The target is a bacterial glutaredoxin domain-containing protein: MEKPNIIAYMKPSCGWSNGVRAVMQKYDLPFEDRDIINDPSQRQEMIQKTGQMLQPCVEVNGNMLADVSGEEVEAYLLANSLVGNTDREAGAPTNQPCENEMSESEISFR

The starting binder is an antibody Fv: VH: QVQLVQSGAEVKKPGASVKVSCKASGYSFEKYFFHWVRQAPGQGLEWMGYIFAENGNTKYNEKFKGKATMTSDTSASTAYMELSSLRSDDTAVYYCARDDDTDISLRYWGQGTTVTVSS VL: DIVMTQSPSTLSASVGDRVTITCKASQSVYIYLAWYQQKPGKAPKLLISDATKLQSGVPSRFSGSGSGTEFTLTISSLQPDDFATYFCQQDLEIPFTFGQGTKLEIK

Predicted starting complex, target first:
Amino acid sequence: MEKPNIIAYMKPSCGWSNGVRAVMQKYDLPFEDRDIINDPSQRQEMIQKTGQMLQPCVEVNGNMLADVSGEEVEAYLLANSLVGNTDREAGAPTNQPCENEMSESEISFR
Amino acid sequence: QVQLVQSGAEVKKPGASVKVSCKASGYSFEKYFFHWVRQAPGQGLEWMGYIFAENGNTKYNEKFKGKATMTSDTSASTAYMELSSLRSDDTAVYYCARDDDTDISLRYWGQGTTVTVSS
Amino acid sequence: DIVMTQSPSTLSASVGDRVTITCKASQSVYIYLAWYQQKPGKAPKLLISDATKLQSGVPSRFSGSGSGTEFTLTISSLQPDDFATYFCQQDLEIPFTFGQGTKLEIK
Repeated sequence: MEKPNIIAYMKPSCGWSNGVRAVMQKYDLPFEDRDIINDPSQRQEMIQKTGQMLQPCVEVNGNMLADVSGEEVEAYLLANSLVGNTDREAGAPTNQPCENEMSESEISFR
Repeated sequence: QVQLVQSGAEVKKPGASVKVSCKASGYSFEKYFFHWVRQAPGQGLEWMGYIFAENGNTKYNEKFKGKATMTSDTSASTAYMELSSLRSDDTAVYYCARDDDTDISLRYWGQGTTVTVSS
Repeated sequence: DIVMTQSPSTLSASVGDRVTITCKASQSVYIYLAWYQQKPGKAPKLLISDATKLQSGVPSRFSGSGSGTEFTLTISSLQPDDFATYFCQQDLEIPFTFGQGTKLEIK
């Protein structure tokens, strides 16, 4: 099984972004980690490719998954037979928001 | 040259709705984000939300969810915002604005549409 | 929401003065800050994007600086055309909040 070509537009440190990285690690998937905070051109590229401004956005073999969690990326990979089953665990939560999006009374889905 | 031309001023009673238009010219409409910004009399600017014209994807300031509905018509190169259940504190100037090719800052602005809500 | 606080709220100055307006964010917005000028009855005009990027057609006497939580708009030698209200806006995260504005008045 050839590993998919993956480009991920993400923050350097954020629960949503780290969840995507955890899925990549779980399945030993190489990917391009595009920093949308420290590289304004990567942020603009994400926005132009996805038609929206939320992250993470993960392109798998040219198919864009916009505004997705690690859990959603994993489901896509399994449903499309792009990865096999594994007994490896994700090293971080795959469905947890970034700290700046959380409050005592609500948890932002993005 | 990019131009955004908004529909004319509206006077409405409480409980009515209003639909403001923003017609774009001078470029391909579908590849840009159209934002709506309000300014109540004597007040500052308040971001309301955007629509991506190509696919109709919207994001709203939570304050305006349920109040504002943003749509677009690519064949008419026009973005729309509808305000429902108008109250007197919806009285404001409503601007449409478009991002730039190289960043998301609001480079191009319509002239504004004054909506007055009074009994 | 990221709160943007401008200071001062009103600034009186004379033609030729150096003017500084400050914008403070409640949390880091990195470089994702824009400055706008607005004259009465007119739409805002983008002056600066990404904290320091001067827009085409904007006079070089305007400059922006800062990153993270504190940003400054500077007018090096005030001209009659510069009397207006100035707004900062963060465009890192929705809602893309504006500062409350700084009215620059003729002394």

Binder residues are marked HC (heavy chain) or LC (light chain) and numbered sequentially along each chain; unmarked residues belong to the target. All structures and binding outcomes here are computed, not measured.

The site centres on a target helix bearing R43, Q44 and I47, and the loops flanking it. The heavy chain covers I47 and the loop from G51 to L54. The light chain meets I36, I37 and R43, shares M53 and L54, and reaches K11 and N100.

What does HC F52->G + HC T102->S + LC I31->W do to the starting design? Predicted binding is weaker. Originally, HC F52 rests against G51, while HC T102 and LC I31 only graze Q44 and P40, respectively. The candidate cannot be placed reliably, so its contacts are unknown. Losing the ring over G51 or crowding the edge with tryptophan could each be responsible.

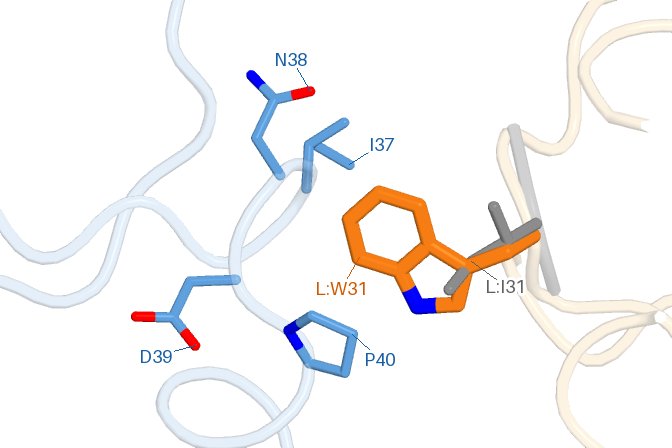
LC I31->W, overlaid on the earlier pose near I37, N38, D39 and P40, with the old side chain gray, the new one orange and target residues blue. In every panel, a dashed line is a polar contact in that particular model; the text goes by what most predictions agree on, which may be fewer bonds.

How does HC D103->S compare with the starting design? Predicted binding is essentially unchanged, and the change is not kept. Aspartate and serine both just brush Q44, which suggests that the charge here contributes little.

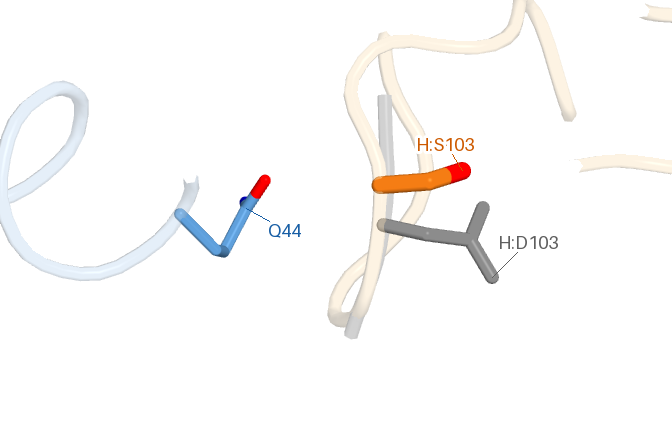
HC D103->S beside target Q44.

What follows from LC Y32->D + LC D50->S? The candidate comes out behind the starting design in the prediction. LC Y32 hydrogen-bonds to the backbone of I36 and I37 and lies against I37 and R43, whereas LC D50 hardly reaches P40. The new arrangement is uncertain, but aspartate has neither the reach nor the broad face of tyrosine, making that change the likelier cause.

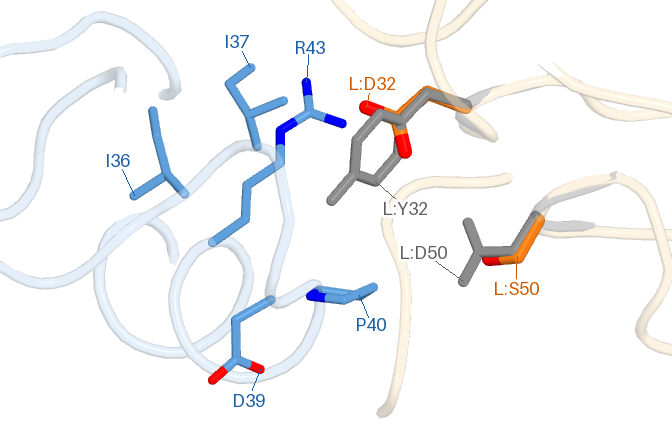
LC Y32->D + LC D50->S, overlaid on the earlier pose near I36, I37, P40 and R43.

How does HC I104->T + LC E93->D fare? The pair is predicted to stabilize the complex and becomes the running best. HC I104 touches I47 and M53; threonine gives up I47, keeps M53 and adds a hydrogen bond to R43. The shorter LC D93 preserves the salt bridge to K11 and the hydrogen bond to N100, though it sits near the similarly charged E101. Threonine's hydroxyl and methyl may suit a spot between arginine and methionine, but neither change is tested alone.

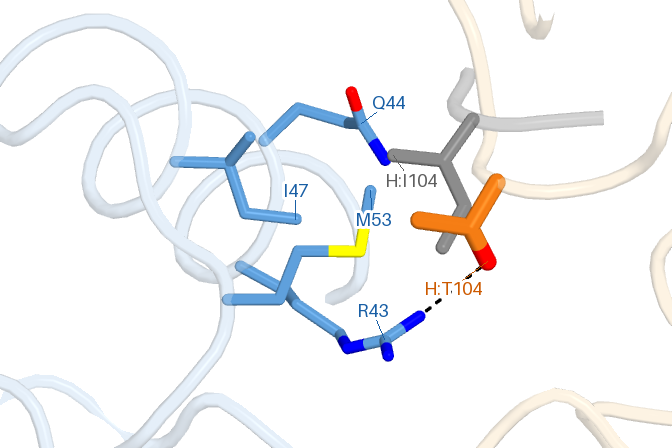
HC I104->T among target R43, Q44, I47 and M53.

What happens with HC Y50->W? Predicted binding is reduced relative to the running best. The tyrosine both leans on M53 and hydrogen-bonds to its backbone. No dependable placement emerges with tryptophan, whose larger ring lacks the hydroxyl and probably cannot reproduce that geometry.

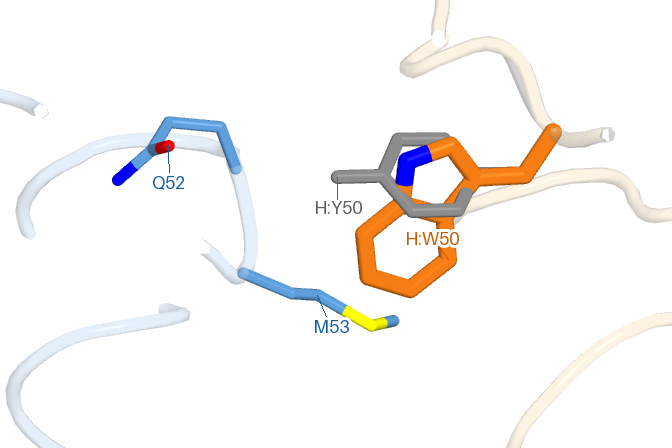
HC Y50->W, overlaid on the earlier pose near Q52 and M53.

Where does HC F34->Y + HC F52->H + HC T104->I land? It comes out about level in the prediction, so the running best stands. HC position 34 makes no lasting target contact either way, and histidine covers G51 as phenylalanine does. Isoleucine retains M53 but loses the R43 hydrogen bond. Elsewhere, HC N55 gains a hydrogen bond to the G51 backbone, LC Q27 loses contact with N100, and LC D93 is no longer close to E101. These gains and losses may cancel.

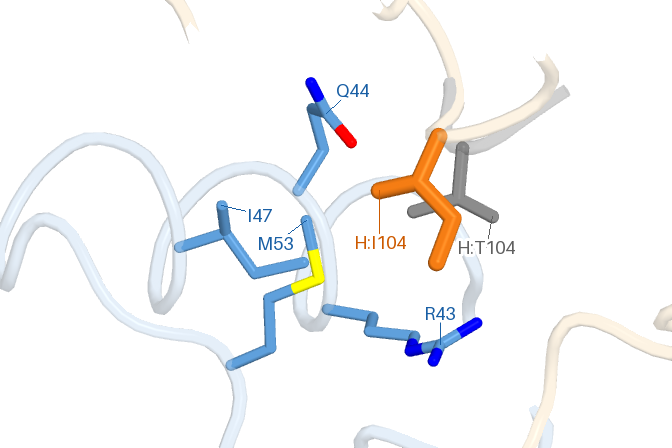
HC T104->I among target R43, Q44, I47 and M53.

What is the effect of LC Q27->T + LC Y32->V? The predicted effect is negative. In the running best, LC Q27 touches N100 and LC Y32 holds the backbone of I36 and I37. The candidate's contacts are unresolved, but valine's side chain cannot form those hydrogen bonds. Both candidates lacking this tyrosine fall behind, which points to its importance, although each carries another change.

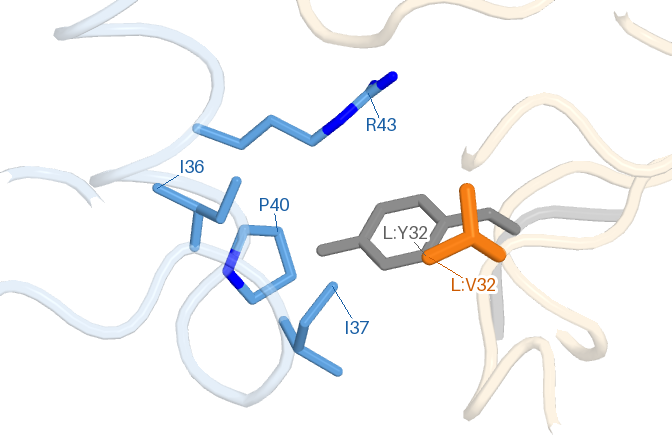
LC Y32->V near target I36, I37, P40 and R43.

What about LC D91->F + LC D93->E? This pair is predicted to destabilize the complex. Beforehand, LC D91 hydrogen-bonds to R43 through its backbone and LC D93 pairs with K11; afterwards, the binding geometry is unclear. Glutamate already pairs with K11 in the starting design, so suspicion falls on the bulky phenylalanine, which might distort the loop. Undoing the earlier change to aspartate could also contribute.

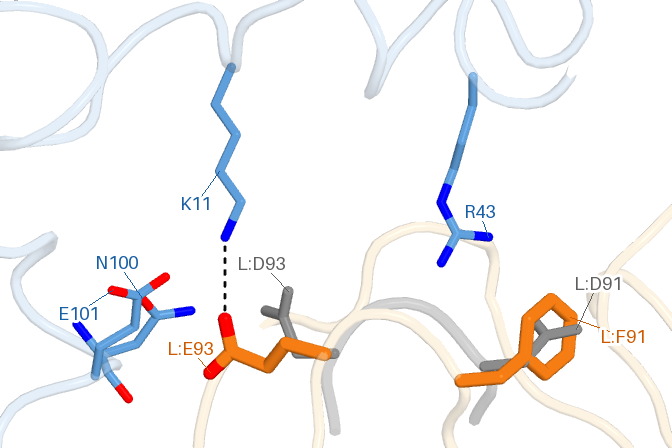
LC D91->F + LC D93->E with target K11, R43, N100 and E101.

How does the complex respond to HC F33->Q + HC F52->T? Predicted binding is much weaker. HC F33 spans I47, G51, Q52 and M53, and HC F52 adds a second ring against G51. Glycine leaves its backbone exposed, offering a surface that flat rings can cover. The candidate has no trustworthy pose, but replacing both rings with smaller polar groups plausibly strips away central packing.

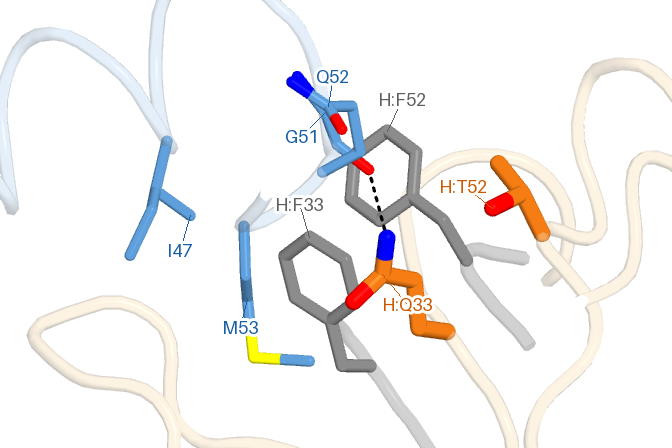
HC F33->Q + HC F52->T with target I47, G51, Q52 and M53.

What does LC I94->L do? Predicted binding is greatly improved, and this candidate becomes the running best. Both isomers contact L54, and the only other difference noted is that LC D93 no longer lies near E101. Leucine branches farther from the backbone and may fit L54 more comfortably, though the contacts alone do not explain so large a gain.

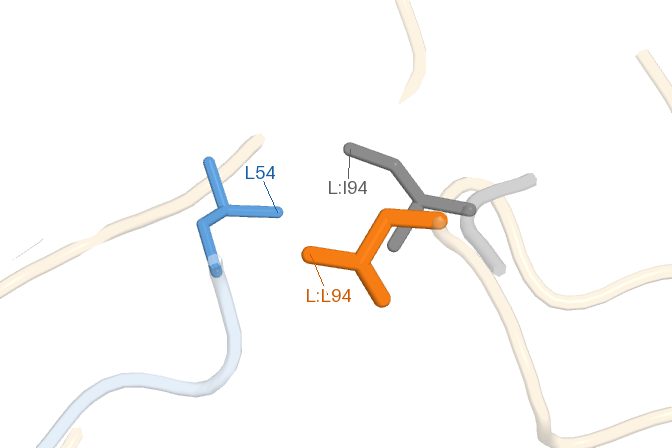
LC I94->L beside target L54.

How does HC F52->H + HC N55->S + HC K59->D compare? It comes out ahead in the prediction, and all three changes are carried forward. Histidine keeps a ring against G51. HC N55 skims T50 and G51, while serine skims only G51. HC K59 lies along L54, which aspartate scarcely reaches. No new contact accounts for the gain, and no single change can take the credit.

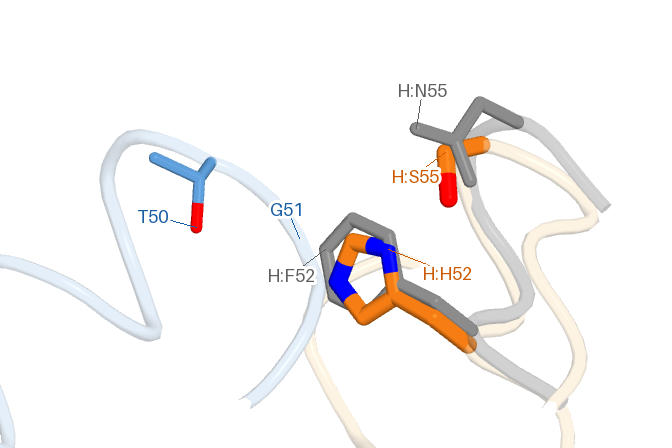
HC F52->H + HC N55->S near target T50 and G51.

What comes of HC F34->M? The predicted effect is neutral, and the running best stays. Neither residue engages the target steadily. HC S55 and HC N57 gain hydrogen bonds to the backbone of G51 and T50, respectively, and HC N57 also meets Q52, yet these indirect shifts bring no clear benefit.

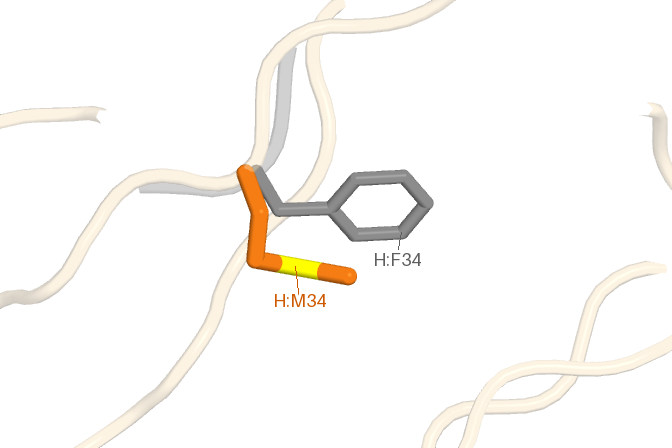
HC F34->M, with no target residue near enough to draw.

And HC D103->N? Predicted binding stays about the same, so aspartate remains. Asparagine, like serine earlier, makes only glancing contact with Q44. A hydrogen bond from the HC D101 backbone to Q44 and contact between LC F96 and M53 appear without tipping the balance.

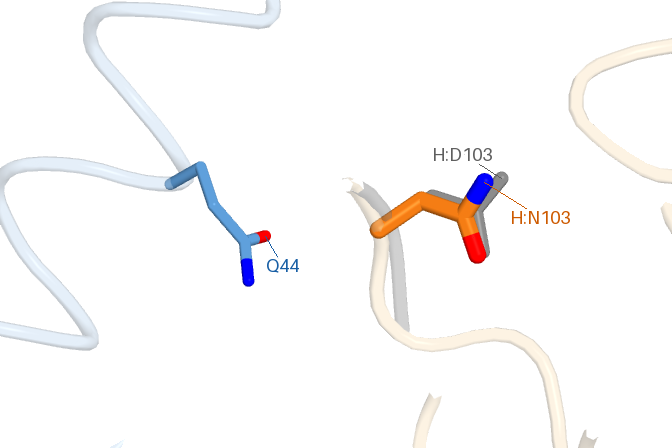
HC D103->N beside target Q44.

What results from HC D101->N + HC T104->A? The candidate comes out behind in the prediction. HC D101 only grazes Q44, whereas the asparagine's backbone hydrogen-bonds to Q48. Alanine still touches M53, now joined by LC F96, but loses the R43 hydrogen bond. Isoleucine also lacks that bond in a candidate that holds level, so any cost of alanine may lie in offering neither a hydroxyl nor bulk. The change at HC position 101 may matter too.

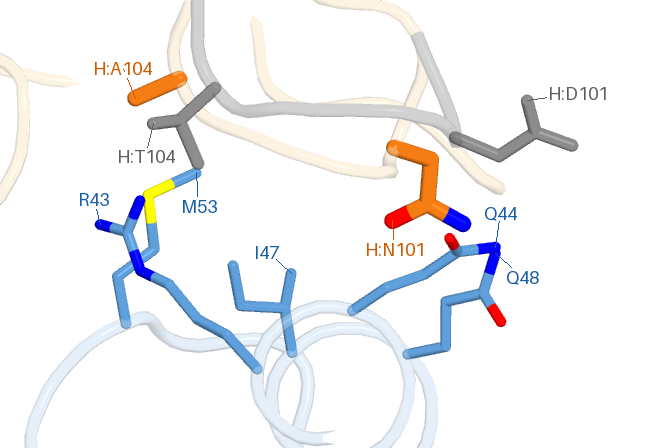
HC D101->N + HC T104->A with target R43, Q44, I47, Q48 and M53.

How does HC G56->D turn out? Predicted binding is effectively unchanged, and glycine stays. Neither residue makes sustained contact with the target, so the added charge presumably has little to act on.

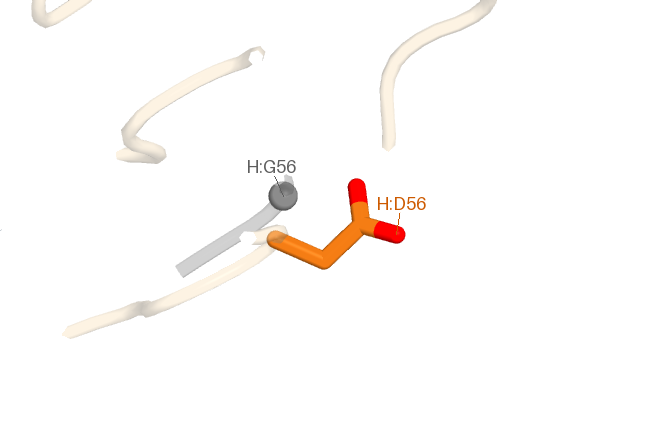
HC G56->D, with no target residue near enough to draw.

The best design overall carries HC F52->H + HC N55->S + HC K59->D + HC I104->T + LC E93->D + LC I94->L. Its predicted binding is far stronger than that of the starting design, with moderate confidence in the modelled interface.

Its sequences are: VH: QVQLVQSGAEVKKPGASVKVSCKASGYSFEKYFFHWVRQAPGQGLEWMGYIHAESGNTDYNEKFKGKATMTSDTSASTAYMELSSLRSDDTAVYYCARDDDTDTSLRYWGQGTTVTVSS VL: DIVMTQSPSTLSASVGDRVTITCKASQSVYIYLAWYQQKPGKAPKLLISDATKLQSGVPSRFSGSGSGTEFTLTISSLQPDDFATYFCQQDLDLPFTFGQGTKLEIK

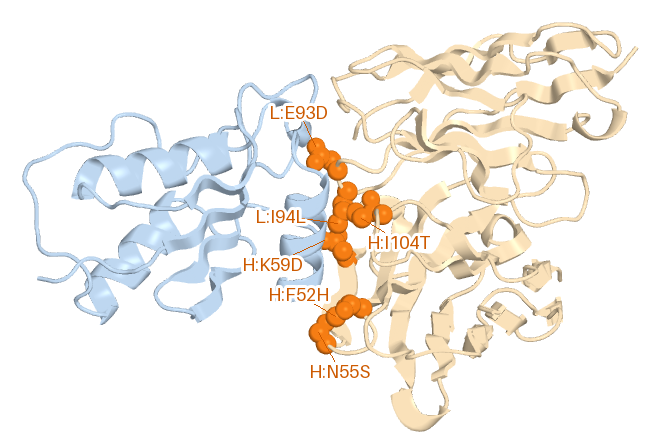
The whole final complex, with the target pale blue, the binder pale orange and side chains that differ from the start as orange spheres.

Against this target, the predictions favor flat rings and hydrogen bonds to the exposed loop backbone. HC F33 covers I47 and G51 through M53, histidine or phenylalanine at HC position 52 covers G51, and HC N57 bonds to the G51 backbone. The tyrosines HC Y50 and LC Y32 combine packing with backbone hydrogen bonds on either side of the helix.

The clearest single preference is leucine over isoleucine at LC position 94, against L54. With less certainty, the predictions favor threonine at HC position 104, between R43 and M53, together with a short acidic residue at LC position 93 facing K11. The backbones of LC D91 and LC L92 also hold R43, while HC positions 34, 56 and 103 tolerate the changes tried without benefit. The predictions argue against tryptophan at HC position 50 and, from combined changes only, against removing the interface rings, adding bulk at LC position 91 or trimming HC position 104 to alanine.